# Tuning an antibody against a bacterial peptidase domain

The target was a bacterial peptidase S24/S26A/S26B/S26C domain-containing protein.

Target sequence: MLDSALYRGQHLFALRVQGNSMRGAGILDGDLAICTPRQYAQNGEIVVALIHGEEATVKRFFSHSDHVELRPENPDYAVMRYGFDEVLVQGRVVGIQRVMETG

Starting antibody Fv: VH: EVQLVQSGAEVKKPGESLKISCKGSGYDFTATWLGWVRQMPGKGLEWMGLILAEFDYTEYSPSFQGQVTISADKSITTAYLQWSSLKASDTAMYYCARLLPTVKKPSLSWGQGTLVTVSS VL: DIVMTQTPLSSPVTLGQPASISCRSSQSLEHDDGNTFLSWLQQRPGQPPRLLIYEASKRASGVPDRFSGSGAGTDFTLKISRVEAEDVGVYYCMQLLDLPYTFGGGTKVEIK

Folding the sequences together gives this model.
């Protein structure tokens, strides 16, 4: 359950993280990324975006004069460069939820 | 080309159910936000809510929360606006609107409208 | 909710003369990075709305340059430099900063 004081007044949706590209930001494979819906982003924000209208990704967002970069927080992954029409911002990641399984 | 095609005009009686549709084409339906807007006869535009079909997220303006249901069927690129029990005050033109979340140029495209008339 | 207040309610204008429409929001529509989430819509009689101006001052594709938007923060203006017959209709401001999105009450532009 989300802490209401932490997310007070926010409209939220969630998605399951796949992969380790954001490990340096503390976002792990299998995490539930908690997002506020947004169609815009500031540079440096961690966003949920759809690439070519198909692939959902969680990355740091950077807009430049002629392109967008989606930057991982993991040195094993490359910075991805896209045209403005290729990236569709859906939300900003504002938190994570992780279930610790006893095995 | 982007197109939003809405279902045809409806004439209903109070208490009846209704589901109207908005079919998108020429874009990735799941990648865009689809909103619904009401315009009562002779009145202005009112935001009803939206759906982000990819993430199963719906949002309602407070005055419409619990009054209508917004939904989508991704497999046929169609969004819906639904009433379980219509009232005469639901008589209005209903528009769907596509909000494209591009980085540089958000855009707003509109369907042609669906006139709903509810009368005894 | 962000309240949008539009004036005037009606703007009868002599053909070829300017029109000016004001919109005020209950809170700033500027994001921390200076982007302004205010749009203007045009609705001609019997037609759906169409996007006219976005980000307070940028004309949408195909919009004639006689339409201009200005303003910042909470106070915005749409101007039509020379009203033509095809400009008859209702104009709405709309904020796109926070859900739920909200509209101004509309301004009817008509030829007198």
């Amino acid at each position: 359950m989300l802490d209401s004081a932490l997310y007070r007044g926010q409209h939220l949706f969630a998605l399951r993280v796949q992969g380790n590209s954001m490990r340096g930001a503390g976002i792990l494979d299998g995490d539930l990324a908690i997002c506020t819906p947004r169609q815009y982003a500031q540079n440096g924000e961690i966003v949920v975006a759809l690439i070519h209208g198909e692939e959902a990704t969680v990355k740091r967002f950077f807009s430049h004069s002629d392109h967008v970069e989606l930057r991982p927080e993991n040195p094993d992954y490359a910075v991805m460069r896209y045209g403005f029409d290729e990236v569709l911002v859906q939300g900003r990641v504002v938190g994570i939820q992780r279930v610790m399984e006893t095995g | 080309e982007v197109q939003l095609v809405q279902s045809g005009a409806e004439v209903k009686k109070p208490g009846e159910s209704l589901k109207i549709s908005c079919k998108g084409s020429g874009y990735d339906f799941t990648a865009t936000w689809l909103g619904w807007v009401r315009q009562m006869p002779g009145k202005g535009l009112e935001w009803m809510g939206l759906i982000l079909a990819e993430f199963d997220y719906t949002e309602y303006s407070p005055s419409f929360q619990g009054q209508v249901t917004i939904s989508a069927d991704k497999s046929i690129t169609t969004a819906y606006l639904q009433w379980s029990s219509l009232k005469a005050s639901d008589t209005a033109m209903y528009y769907c609107a596509r909000l494209l979340p591009t980085v540089k140029k958000p855009s707003l495209s509109w369907g042609q409208g669906t006139l709903v008339t509810v009368s005894s | 909710d962000i309240v949008m207040t539009q004036t005037p309610l009606s703007s009868p204008v002599t053909l070829g003369q300017p029109a000016s429409i004001s919109c005020r929001s209950s809170q700033s529509l500027e994001h921390d990075d200076g982007n302004t989430f205010l749009s203007w819509l045009q609705q001609r009689p019997g037609q759906p709305p169409r996007l006219l101006i976005y980000e307070a001052s940028k004309r949408a594709s195909g919009v004639p340059d006689r339409f201009s938007g200005s303003g910042a923060g909470t106070d915005f203006t749409l101007k039509i430099s020379r009203v033509e017959a095809e400009d008859v209709g209702v104009y709405y401001c709309m904020q796109l900063l926070d859900l739920p999105y909200t509209f101004g009450g509309g301004t009817k532009v008509e030829i007198k």

The site combined a largely hydrophobic strand surface (Phe13, Leu15, Val48, Leu50) with a more polar stretch from Pro37 to Gln42. Target Gln90 and a turn around Gly53 also faced the antibody. Residues are numbered sequentially along each chain, not by an antibody scheme. All structures and binding effects here were computed, and none was measured.

## 1. Heavy-chain L99I

This mutation was predicted to leave binding about the same. Leu99 had hydrogen-bonded through its backbone to target Gln39. Isoleucine only grazed that residue, but light-chain Tyr101 gained a hydrogen bond to it, perhaps compensating. The starting design remained the current lead.

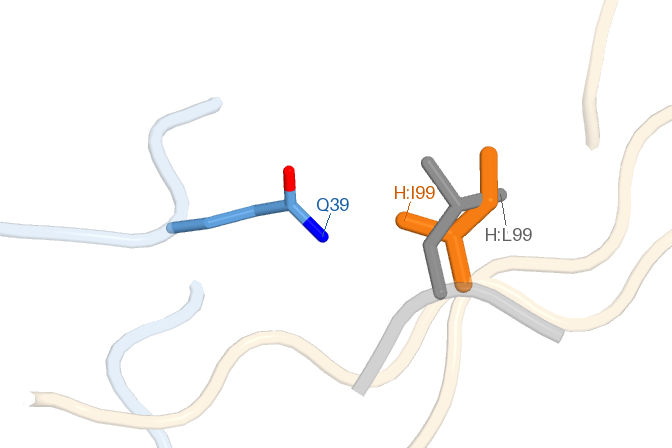
Heavy-chain L99I beside target Gln39, with the old side chain gray, the new one orange and the target blue. Only one of the repeated predictions is pictured each time, with dashes for its possible hydrogen bonds; the text counts only contacts that most of the models share.

## 2. Light-chain F37V

F37V was computed to be unfavorable and was dropped. Phe37 had rested against target Tyr40, and valine may be too short to reach it, although the variant could not be placed reliably.

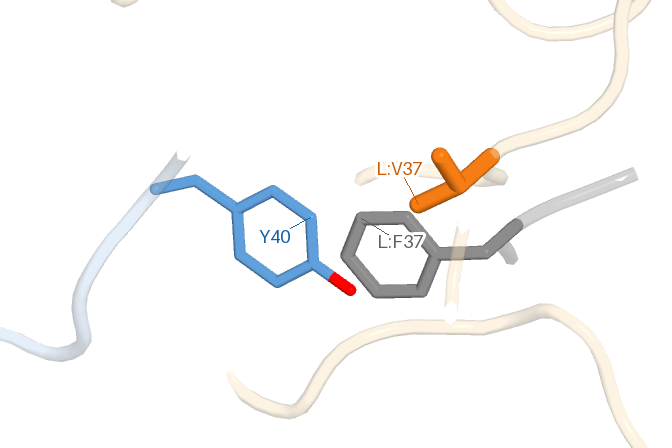
Light-chain F37V with target Tyr40.

## 3. Light-chain L99F

The prediction for L99F was weaker binding, so leucine stayed. It had packed against target Pro37. A rigid ring might crowd that spot, but the modelled pose was too uncertain to tell.

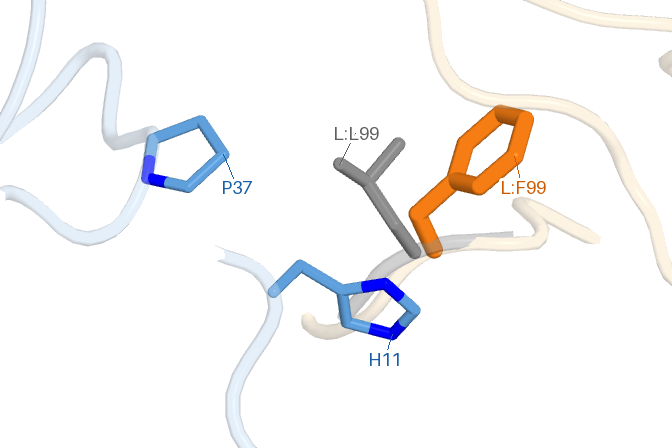
Light-chain L99F, overlaid on the earlier design's pose, with target His11 and Pro37.

## 4. Heavy-chain Y57H and light-chain H31F

Together, these mutations were predicted to strengthen binding, and the variant became the current lead. Heavy-chain His57 kept tyrosine's contact with target Phe13 but lost Leu12 and Pro37. Light-chain Phe31 gave up histidine's hydrogen bonds to target Arg38 and Gln42 while still lying against Tyr40 and Gln42.

Elsewhere, heavy-chain Val103 gained a backbone hydrogen bond with target Phe84. A nonpolar ring may suit the Tyr40 surface, but neither mutation was tested alone.

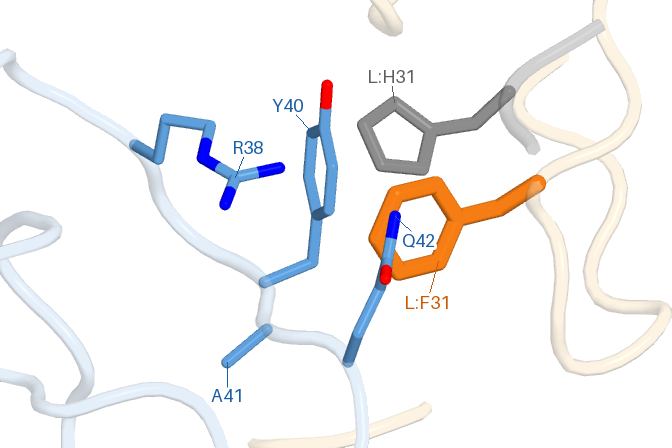
Light-chain H31F with target Arg38, Tyr40, Ala41 and Gln42.

## 5. Heavy-chain W33T with light-chain D32S and L99F

This combination was computed to be strongly unfavorable and was discarded. Heavy-chain Trp33 had spanned target Pro37, Arg38, Gln39 and Gln90, hydrogen-bonding to the last, whereas light-chain Asp32 had only brushed Gln42. Threonine could hardly cover tryptophan's footprint, and L99F had already fared poorly alone. No dependable pose emerged to clarify the cause.

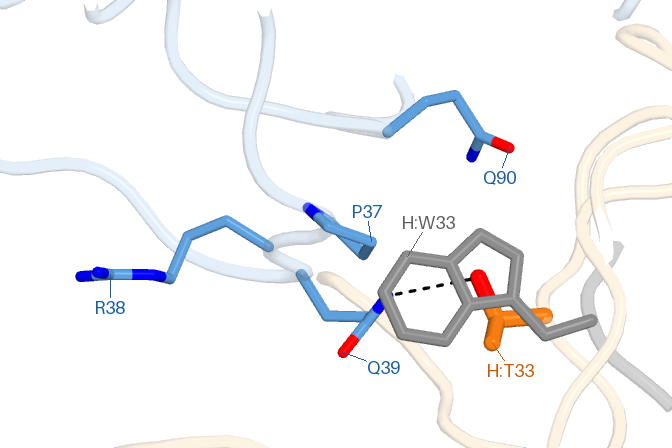
Heavy-chain W33T with target Pro37, Arg38, Gln39 and Gln90.

## 6. Light-chain D33K, L97F and L99Q

These three were predicted to weaken binding greatly, and none was kept. Asp33 had made marginal contact with target Ala41, Leu97 had bonded through its backbone to Tyr40, and Leu99 had sat against Pro37. Charge reversal, added bulk or a polar group beside proline could each have hurt, but the new contacts were uncertain.

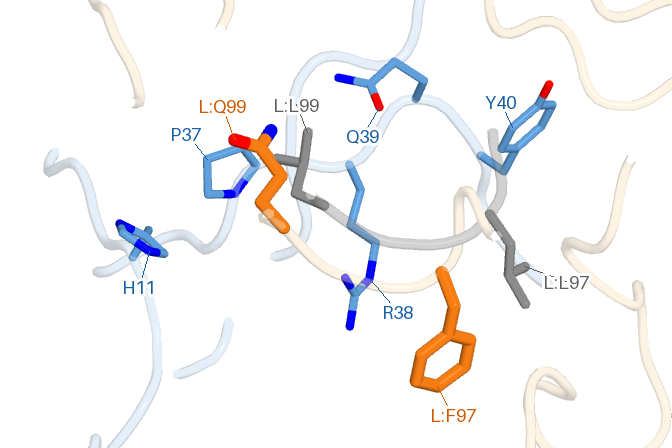
Light-chain L99Q and L97F with target His11 and Pro37 through Tyr40.

## 7. Heavy-chain D28K and P101I with light-chain L99I

Computed to be favorable, this variant took over as the current lead. Heavy-chain Lys28 reached target Gly53, where aspartate had made no steady contact. Heavy-chain Ile101 lost proline's contact with target Leu88 but added a backbone hydrogen bond to Gln39, plausibly because replacing proline frees a backbone NH.

Light-chain Ile99 stayed against target Pro37 and added packing and a backbone hydrogen bond to His11. Heavy-chain Val103 lost its bond to Phe84. All three mutations made new contacts, so the credit could not be divided.

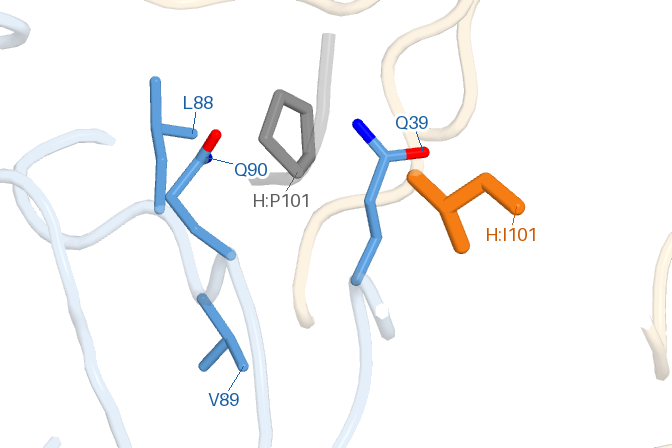
Heavy-chain P101I with target Gln39, Leu88, Val89 and Gln90.

## 8. Heavy-chain K104D

Predicted binding hardly moved with K104D, and lysine was retained. Both side chains lay against target Phe84, suggesting that charge mattered little there. Heavy-chain Ile101 lost its bond to target Gln39, while Val103 on the same loop regained contact with target Val68.

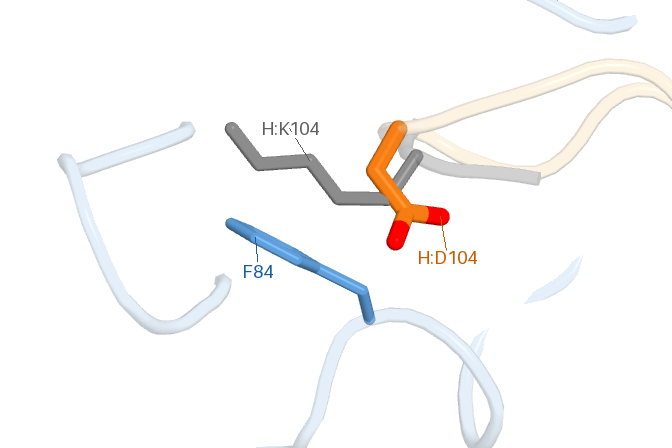
Heavy-chain K104D with target Phe84.

## 9. Heavy-chain L99H

L99H was computed to be roughly neutral, leaving the current lead in place. Histidine preserved the hydrogen bond to target Gln39, which came from the backbone and so needed no particular side chain. Light-chain Ile99 lost its bond to target His11 without evident cost.

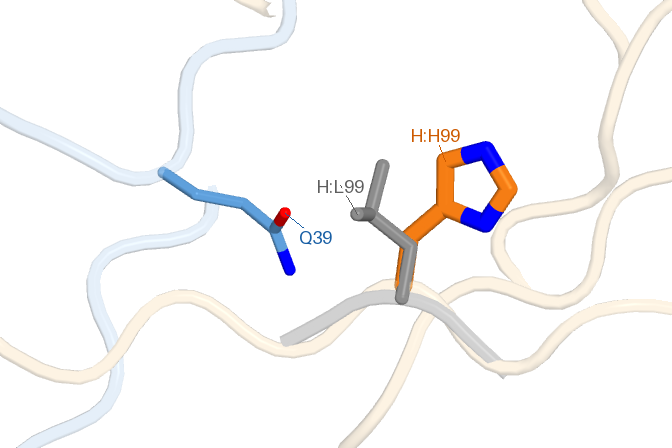
Heavy-chain L99H with target Gln39.

## 10. Heavy-chain L52A

Trimming this leucine was predicted to weaken binding, and the mutation was rejected. Leu52 had packed against target Phe13, while alanine merely skimmed Gln90. The shorter side chain probably left a gap at the hydrophobic surface.

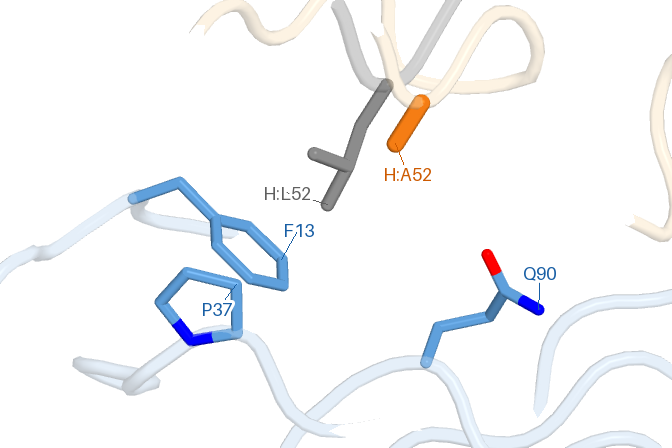
Heavy-chain L52A with target Phe13, Pro37 and Gln90.

## 11. Heavy-chain H57S and light-chain L97I

The pair was computed to be unfavorable and was set aside. Heavy-chain Ser57 still touched target Phe13, and light-chain Ile97 kept the backbone bond to Tyr40. These contacts did not explain the decline.

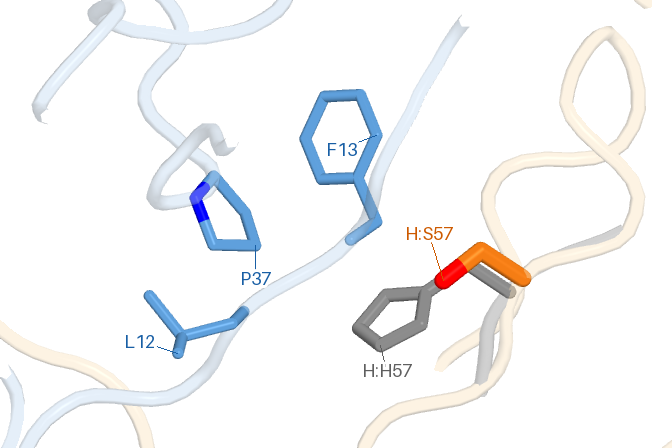
Heavy-chain H57S with target Leu12, Phe13 and Pro37.

## 12. Heavy-chain W33Q and L52W

Much weaker binding was predicted for this variant, so the current lead stood. Gln33 touched and hydrogen-bonded to target Gln39 alone, giving up tryptophan's broad coverage and its bond to Gln90. Trp52 extended leucine's contact with target Phe13 to Pro37 and Gln90, but a tryptophan there apparently could not substitute for one at position 33.

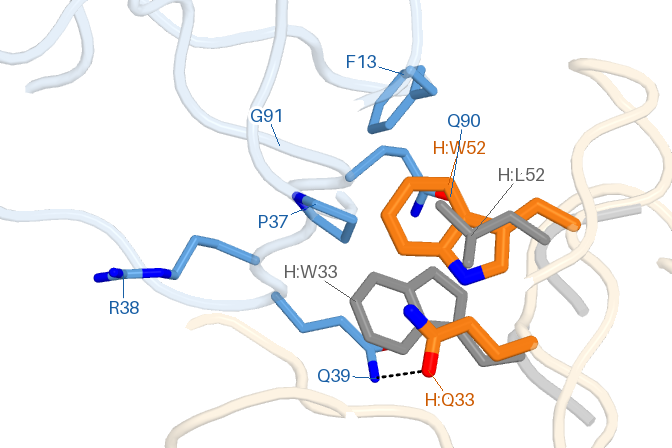
Heavy-chain W33Q and L52W with target Phe13, Pro37 through Gln39, Gln90 and Gly91.

## 13. Heavy-chain L99F

This mutation made no clear difference to computed binding and was not adopted. As with histidine, the backbone bond to target Gln39 survived and light-chain Ile99 lost its bond to His11. The position seemed tolerant of side-chain shape.

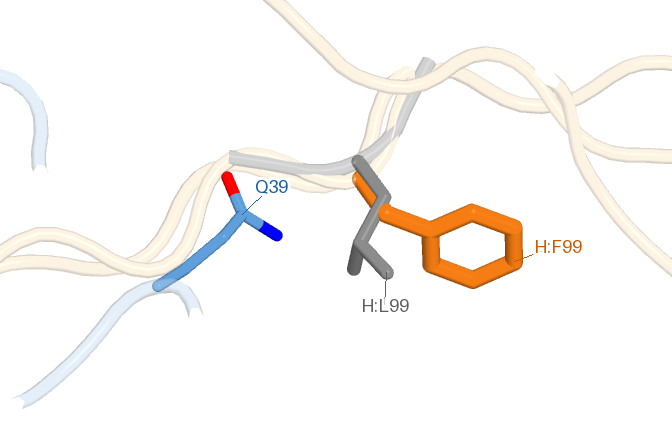
Heavy-chain L99F with target Gln39.

## 14. Heavy-chain K28N and L99I with light-chain F37L

The three were predicted to be neutral overall, and the current lead was unchanged. Heavy-chain Asn28 replaced lysine's packing against target Gly53 with a hydrogen bond to its backbone, and heavy-chain Ile99 kept the bond to Gln39. Light-chain Leu37 still reached target Tyr40, hinting that a sufficiently long aliphatic side chain can stand in for the ring.

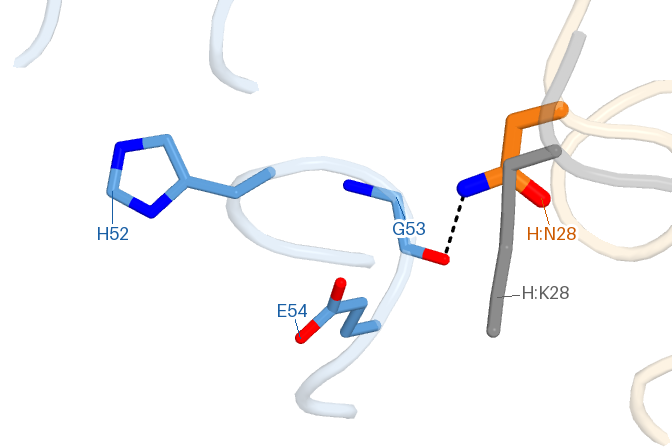
Heavy-chain K28N with target His52, Gly53 and Glu54.

## 15. Heavy-chain K28Q and I101Y

Computed binding stayed about level, and neither mutation was carried forward. Gln28 remained against target Gly53 and hydrogen-bonded to target Glu54. Tyr101 still touched target Gln39 but lost the backbone bond. The gain and loss may have offset each other.

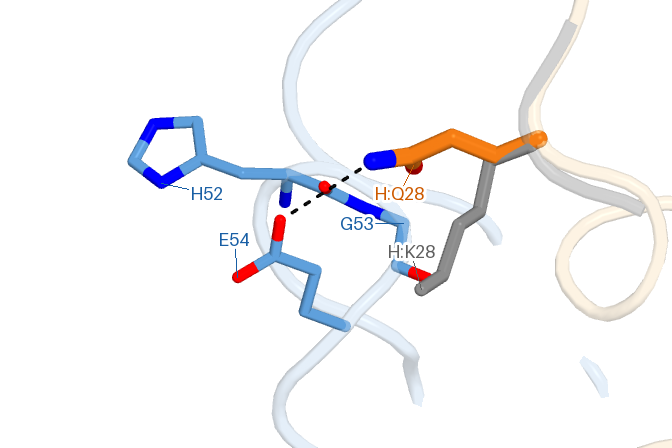
Heavy-chain K28Q with target His52, Gly53 and Glu54.

## 16. Heavy-chain E54F

E54F was predicted to strengthen binding and joined the current lead. Glutamate had contacted only target Leu50, whereas phenylalanine covered target Leu50, Glu54 and Ala56. Neighboring heavy-chain Phe55 also reached Ala56. The ring probably helped by burying nonpolar surface and removing a negative charge near the target's own glutamate.

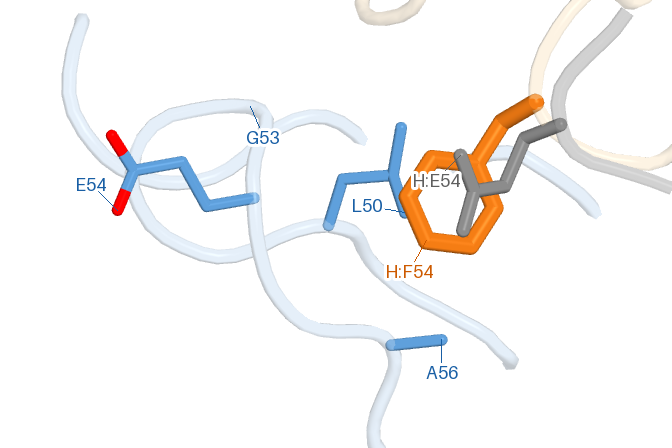
Heavy-chain E54F with target Leu50, Gly53, Glu54 and Ala56.

## The final design

Variant 16 was the best overall, predicted to bind far better than the start and modelled with a confident interface. It carried heavy-chain D28K, E54F, Y57H and P101I, plus light-chain H31F and L99I.

Final sequence: VH: EVQLVQSGAEVKKPGESLKISCKGSGYKFTATWLGWVRQMPGKGLEWMGLILAFFDHTEYSPSFQGQVTISADKSITTAYLQWSSLKASDTAMYYCARLLITVKKPSLSWGQGTLVTVSS VL: DIVMTQTPLSSPVTLGQPASISCRSSQSLEFDDGNTFLSWLQQRPGQPPRLLIYEASKRASGVPDRFSGSGAGTDFTLKISRVEAEDVGVYYCMQLLDIPYTFGGGTKVEIK

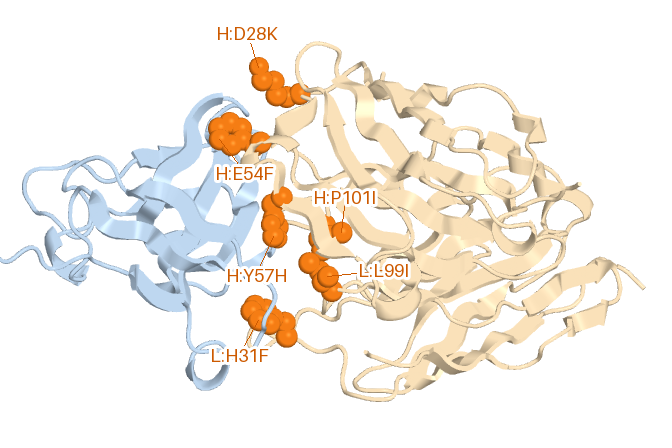
The final complex, with the target pale blue, the antibody pale orange and side chains that differ from the start as orange spheres.

## What this target wants

The predictions favored broad hydrophobic coverage by the heavy chain: Trp33 across target Pro37 to Gln39 and Gln90, Leu52 against Phe13, and phenylalanines at 54 and 55 over the Leu50 patch. On the light chain, they favored sizable nonpolar residues at 31 and 37 around target Tyr40, and an aliphatic residue at 99 beside Pro37.

Heavy-chain Lys28, which ended in a salt bridge with target Glu54, was favored only in combination, as was every retained mutation except E54F. Heavy-chain 99 and 101 held target Gln39 through backbone bonds, and heavy-chain 99 and 104 tolerated the substitutions tried.

The predictions argued against small side chains at heavy-chain 52 or light-chain 37, and against phenylalanine at light-chain 99. Both variants lacking heavy-chain Trp33 were computed to be strongly unfavorable, making it prudent to keep, although each carried other mutations too.